Client: What is the target, and where does the binder sit?

Consultant: It is a gene transfer agent (GTA)-like protein from Nitrobacteraceae, possibly just one domain. The binder, a nanobody, sits across an N-terminal strand, a helical face and the following loop. Every structure and binding outcome here comes from computation, not measurement.

Client: I number each chain sequentially, without an antibody scheme.

Target: MSAAHTAFFGDAEYTFRLTPALIVELEQKCGPIGLICHRVFNRQFAQSDISETIRLGLIGGGTDPKRAASLIAAYVADRPFAETWPIAAKTLERAWFGAPTHEEAKTT

Starting nanobody: EVQLVESGGGLVQAGESLRLSCAASGSLAGFDQIGWYRQPPGKQREGVAAILGVGVTNYAESVKGRFAISKANAKNTVYLQMNSLRPEDTAVYYCKVDLGFYDYWGQGTQVTVSS

Predicted complex (target, then binder):
Amino acid sequence: MSAAHTAFFGDAEYTFRLTPALIVELEQKCGPIGLICHRVFNRQFAQSDISETIRLGLIGGGTDPKRAASLIAAYVADRPFAETWPIAAKTLERAWFGAPTHEEAKTT
Amino acid sequence: EVQLVESGGGLVQAGESLRLSCAASGSLAGFDQIGWYRQPPGKQREGVAAILGVGVTNYAESVKGRFAISKANAKNTVYLQMNSLRPEDTAVYYCKVDLGFYDYWGQGTQVTVSS
Repeated sequence: MSAAHTAFFGDAEYTFRLTPALIVELEQKCGPIGLICHRVFNRQFAQSDISETIRLGLIGGGTDPKRAASLIAAYVADRPFAETWPIAAKTLERAWFGAPTHEEAKTT
Repeated sequence: EVQLVESGGGLVQAGESLRLSCAASGSLAGFDQIGWYRQPPGKQREGVAAILGVGVTNYAESVKGRFAISKANAKNTVYLQMNSLRPEDTAVYYCKVDLGFYDYWGQGTQVTVSS
């Protein structure tokens, strides 16, 4: 199971998950995933690195593609990168490093 | 590491107000987002409100105009002011901090709104 980032974004809580197929789609738009991660983690990103990561992350997290496009238009396209970069960065971090480790009591 | 403790929950009547507090035991410097989430009885957790590191606040549609999130600069504490409470606001309320790679959660505080 691919790791996801869940956060409040725009008007609700959303899940952002880059499945293997969506990573391939992201690469078609933005180049190799390793370079995308490097650019985003180091604040060297292109605008499309942010917007496409968030859009495809929403889709992989279960958001309908038409709704995902609307969310990008409303909350990413004309917004300061300080608002949008953390979402993209966290989405890539989960895809690249897996979920953060935390202790959780195991029960039935 | 950050530990979060929510407080301020309780039983109130519909139409009343309540203020939740989320006190952090560690530094919140550089946080990406701090938010309030709630889990109604028998339902999945849902986002309620968030404050971003740049100060922007976002709200779920169901609470816009009734709830307000704020952060006390000196107190390492985030608040949720809940006005005009309704029975459907009944839930366990959790605060969450997104800081660096990790997300930190509080233990939750119960809010019950009777009609």

In the binder's CDR1, Q33 packs against target F8 and hydrogen-bonds to its backbone. If built, would Q33W beat the starting design?

Consultant: Probably not; it is predicted to fall far short. No reliable pose emerges. Tryptophan may be too bulky to reproduce glutamine's fit against the strand.

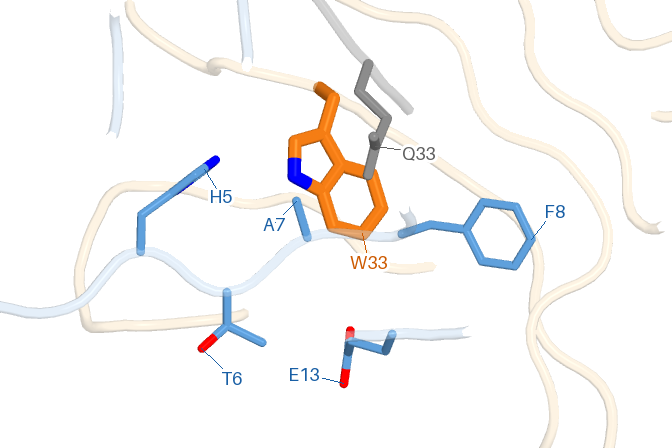
Q33W near target T6, A7 and F8, with the old side chain gray, the new one orange and target residues blue. Here and below, any dashes link polar atoms that lie close in one sampled model; the text follows the consensus of the predictions, so the two can differ.

Client: CDR3's F101 rests on target E93, F97 and P100. Should F101D go into affinity maturation?

Consultant: No; it seems to undermine predicted binding severely. The model finds no convincing pose, plausibly because a carboxylate replaces a ring between hydrophobic residues and a glutamate.

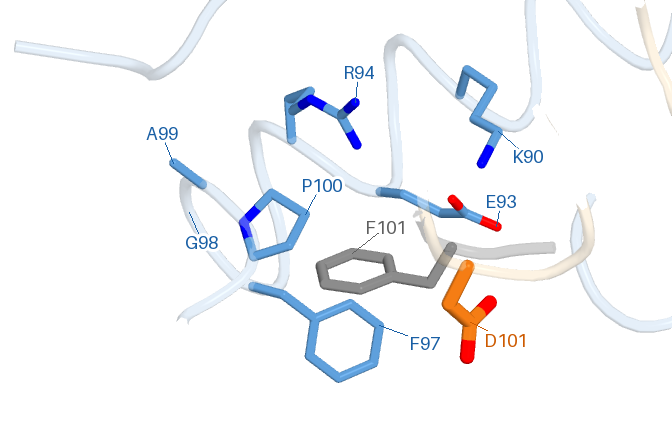
F101D near target E93, F97 and P100.

Client: CDR3's D98 only grazes target H5, T6, A7 and K90. Does D98G give better affinity?

Consultant: No, much poorer predicted affinity, with no dependable pose. Such light contacts hardly explain that; glycine may loosen the loop.

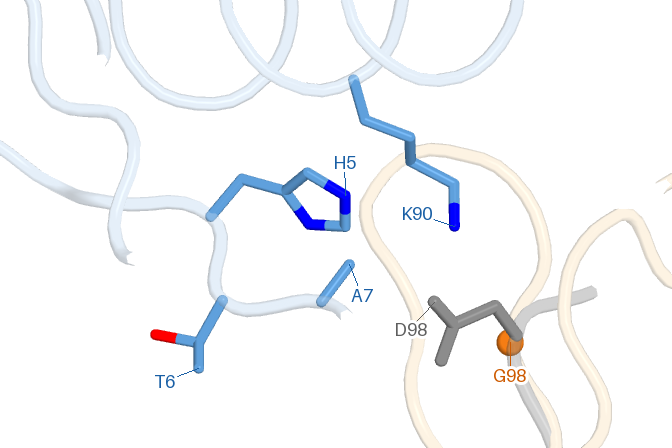
D98G, overlaid on the earlier design's pose, near target H5, T6, A7 and K90.

Client: CDR2's V56 packs against target E83, and CDR3's D103 forms salt bridges with target K90 and R94. Is V56A+D103Y worth pursuing?

Consultant: Yes, it is predicted to bind better and becomes the incumbent, our best so far. A56 scarcely reaches E83. Y103 hydrogen-bonds to target H5, R94 and the T6 backbone, and packs against target H5 and E103. Bridging strand and helix may outweigh the lost salt bridges, but neither substitution is isolated.

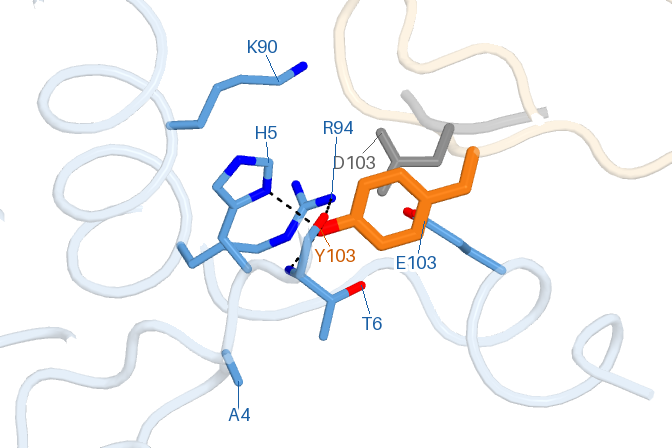
D103Y near target H5, T6, K90 and R94.

Client: CDR2's N58 lies against target F8 and G10. Does N58Q reduce affinity?

Consultant: No, predicted affinity rises sharply, and this becomes the incumbent. Q58 keeps both contacts and adds a hydrogen bond to the G10 backbone, probably thanks to the reach of one extra methylene.

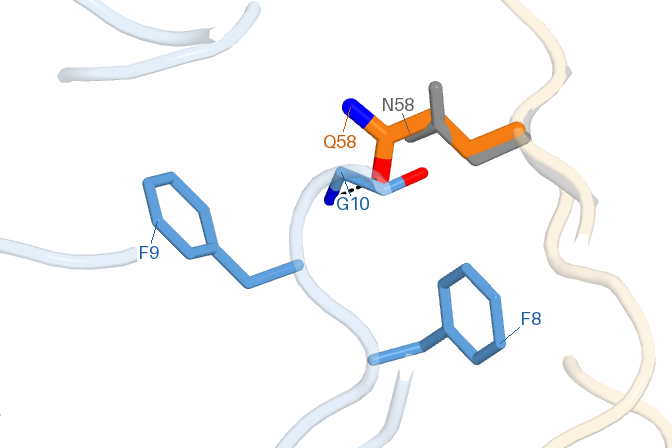
N58Q near target F8, F9 and G10.

Client: Its neighbor Y59 just brushes target F8, G10 and D11. Is Y59L an improvement?

Consultant: No, a large predicted step backward. Leucine brushes the same residues, but binder Y37, D98 and G100 lose polar contacts with target F8 or K90. The ring may support the binder's own shape.

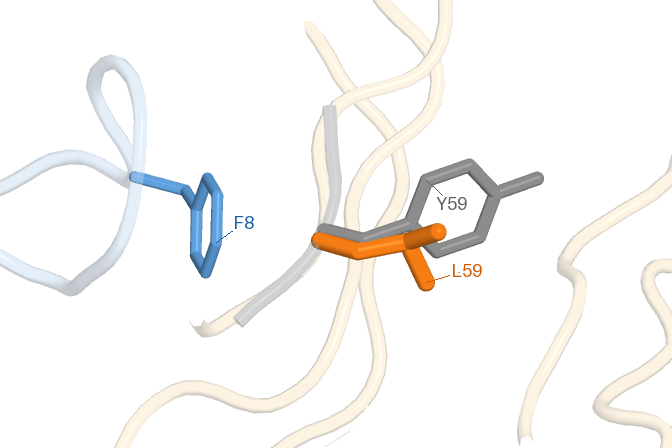
Y59L near target F8.

Client: CDR3's Y102 packs against target P100 and H102. Would Y102D beat the incumbent?

Consultant: Most likely, yes; it is predicted to bind better and takes over. D102 packs against target T101 and H102 and hydrogen-bonds to their backbones, which likely suits a compact carboxylate. Binder D32, Y103 and W105 gain packing, although D98 loses its salt bridge to target K90.

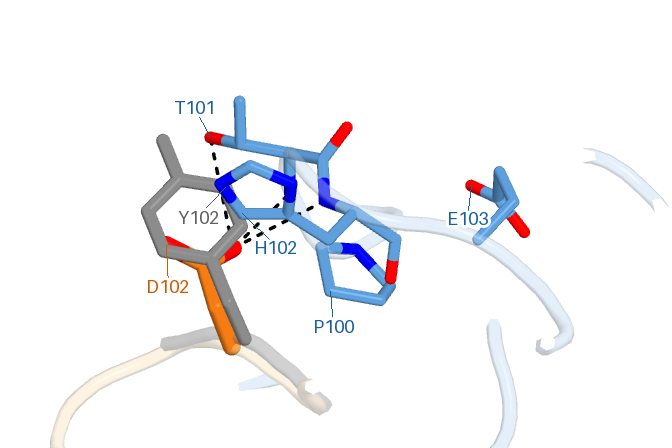
Y102D near target P100, T101 and H102.

Client: Binder Q58 has that packing on target F8 and G10, plus the backbone bond. Should Q58V go into maturation?

Consultant: No; it appears to weaken predicted binding greatly, leaving no credible pose. Short, branched valine presumably lacks the reach, and its side chain cannot hydrogen-bond.

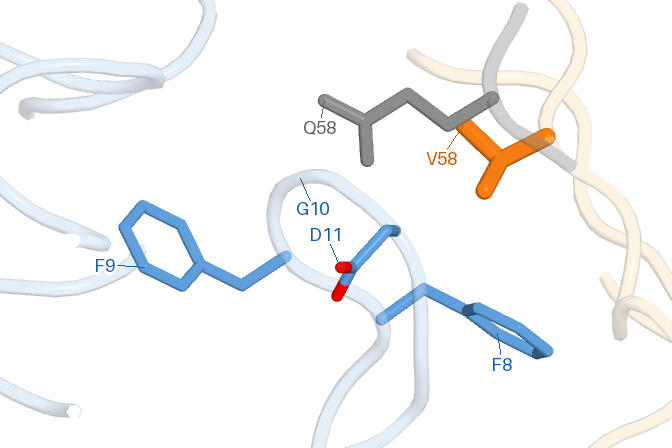
Q58V near target F8, G10 and D11.

Client: Binder D102 holds the target's T101 and H102 backbone, and binder Y104 leans on H102. Does D102Y+Y104V improve affinity?

Consultant: No, modelled affinity is far poorer. Y102 only packs against H102, V104 makes no lasting contact, and binder F101 loses contacts with target E93 and R94. Restoring tyrosine reverses an earlier gain, but valine's share is unknown.

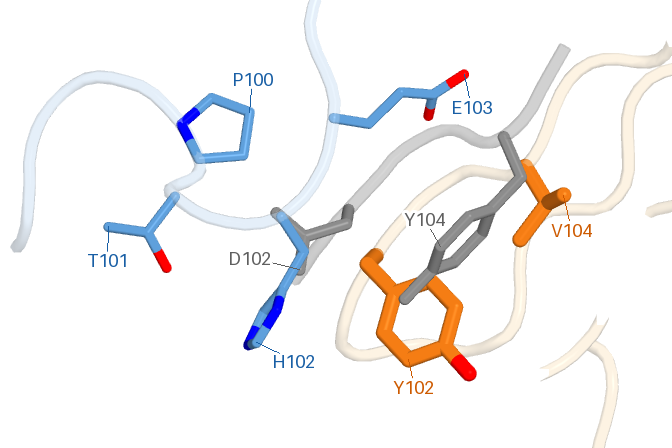
D102Y+Y104V near target P100, T101 and H102.

Client: CDR3's K96 hydrogen-bonds to the backbone of target T6. Is K96G worth pursuing?

Consultant: No, it is expected to bind much worse. G96 has no stable target contact, and binder D32, Y37 and F101 each lose an interaction. Lysine may anchor the binder to the strand.

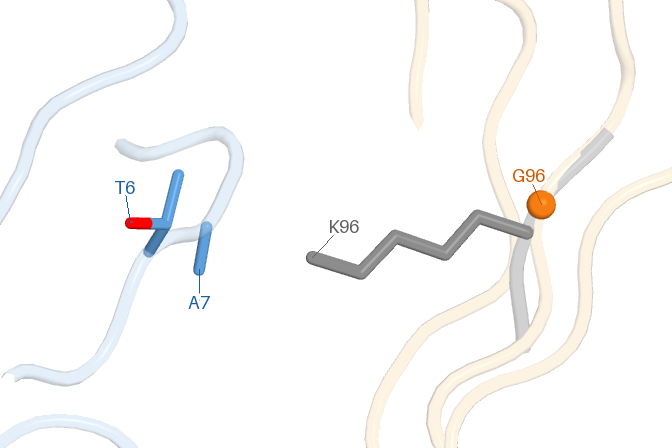
K96G near target T6 and A7.

Client: CDR1's D32 packs against target P86 and K90, with a salt bridge to the latter; binder D102 grips target T101 and H102. Does D32S+D102G reduce affinity?

Consultant: Yes, predicted affinity drops steeply. S32 hardly meets P86 or K90, and G102 loses its hold. Both carboxylates may matter, but their effects cannot be separated.

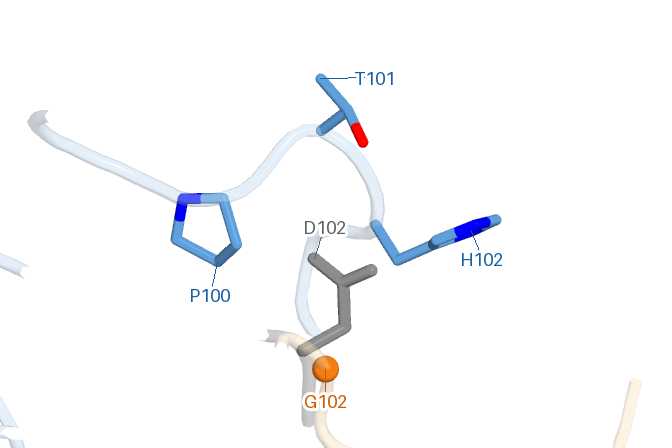
D102G near target P100, T101 and H102.

Client: Binder Y103 hydrogen-bonds to target H5, T6 and R94 and packs against H5 and P100. Is Y103L an improvement?

Consultant: No, the model makes it a major setback. Leucine merely skims target E103, and binder D102 lets go of target T101. Hydrophobic bulk alone seems unable to replace a ring with a hydroxyl.

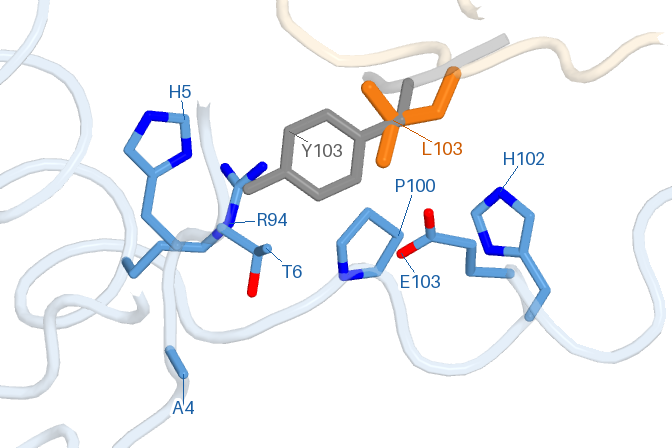
Y103L near target H5, T6, R94 and E103.

Client: Binder F101 now packs against target E93, F97, A99 and P100, and its backbone bonds to R94. Would F101I beat the incumbent?

Consultant: Probably not; predicted binding falls well short. Isoleucine only grazes target K90 and P100. Since aspartate also fares badly, the patch likely wants a broad aromatic face.

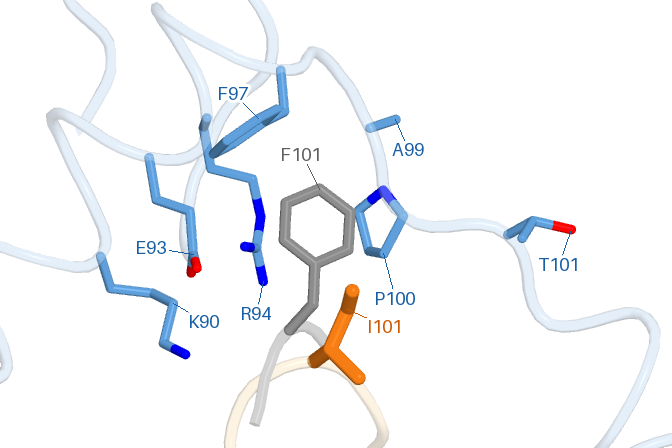
F101I near target K90, F97 and P100.

Client: Binder Y103 links target H5, T6, R94 and P100, while Y104 rests on target H102. Should Y103N+Y104T go into maturation?

Consultant: No; it looks very damaging to predicted binding. N103 makes only glancing contacts and T104 none that persist. Smaller polar side chains probably cannot span these gaps, though the blame cannot be divided.

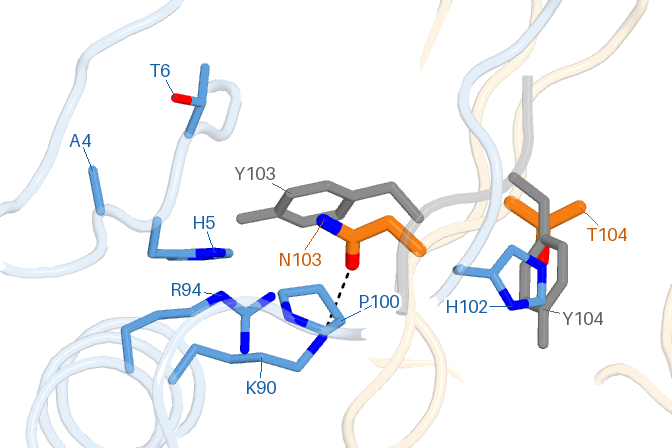
Y103N+Y104T near target H5, R94 and H102.

Client: Binder Q58 bonds to the backbone of target G10, and D102 to that of target T101 and H102. Does Q58H+D102T give better affinity?

Consultant: No, computed affinity is much poorer. H58 keeps only packing on F8, and T102 only packing on H102. Binder D98 regains its salt bridge to target K90, apparently too little to offset the lost hydrogen bonds. Either substitution could be responsible.

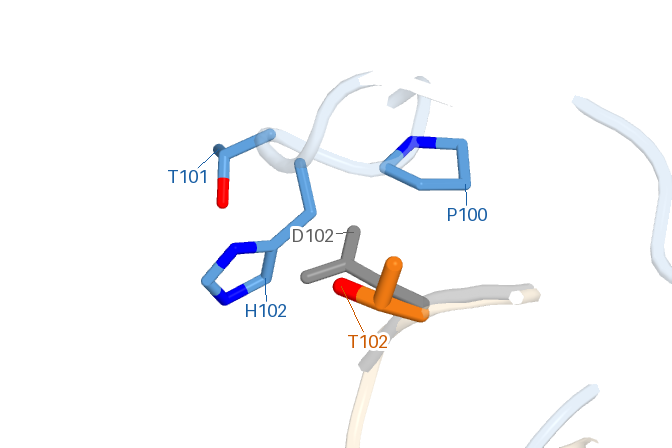
D102T near target P100, T101 and H102.

Client: Back at binder K96 and its bond to target T6, is K96Q worth pursuing?

Consultant: No, predicted binding is far worse. Like glycine, glutamine keeps no steady contact, and binder F101 and D102 lose hydrogen bonds. Lysine's length, charge or both seem necessary.

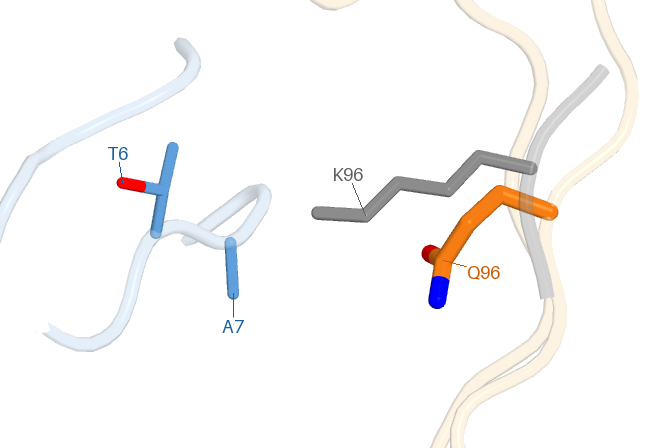
K96Q near target T6 and A7.

Client: Binder Y59 still only skims target F8, G10 and D11. Does Y59F reduce affinity?

Consultant: No, predicted affinity seems steady, so the incumbent stays. The same light contacts remain, though binder W105 stops packing against target E104. Set beside leucine, this suggests the ring matters and the hydroxyl is dispensable.

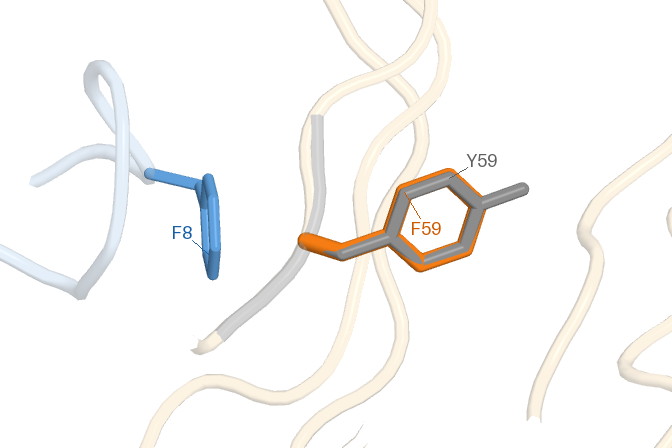
Y59F near target F8.

Client: Given binder Y103's contacts with target H5, T6, R94 and P100, is Y103S an improvement?

Consultant: No, a big predicted step backward. Serine just brushes target K90, and binder D102 loses target T101. A hydroxyl apparently needs the ring's reach and packing.

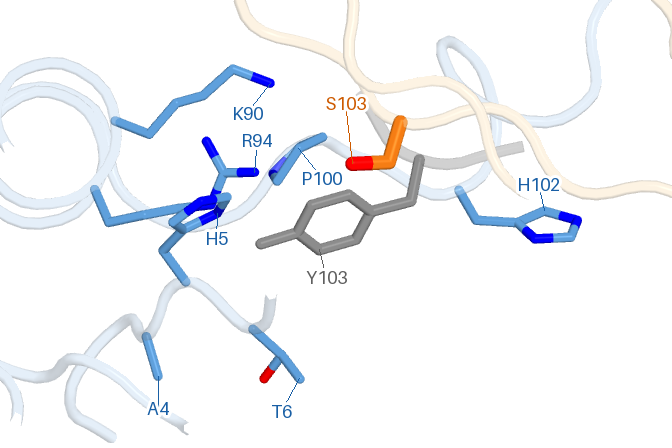
Y103S near target H5, T6, K90 and R94.

Client: Which design is best overall?

Consultant: The incumbent, V56A+N58Q+Y102D+D103Y. It is predicted to bind far better than the start, with a confidently modelled interface.

Final nanobody: EVQLVESGGGLVQAGESLRLSCAASGSLAGFDQIGWYRQPPGKQREGVAAILGVGATQYAESVKGRFAISKANAKNTVYLQMNSLRPEDTAVYYCKVDLGFDYYWGQGTQVTVSS

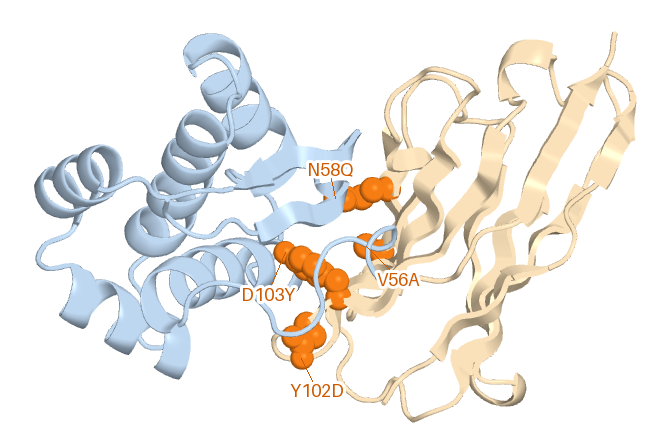
The final complex, with the target pale blue, the binder pale orange and side chains differing from the start as orange spheres.

Client: What does this target want from a binder?

Consultant: The predictions favor side chains that reach its exposed backbone: binder Q33 to target F8, Q58 to G10, K96 to T6, and D102 to T101 and H102. They also favor aromatics, with binder F101 on the target's F97 and P100 patch and Y103 linking target H5, T6 and R94.

Keep a ring at binder position 59 and aspartate at 98, despite their light contacts. Binder D32 and Y104 look worth retaining, though each is changed only in pairs. Avoid tryptophan at 33, shortening Q58 or K96, and giving up the rings at 101 and 103.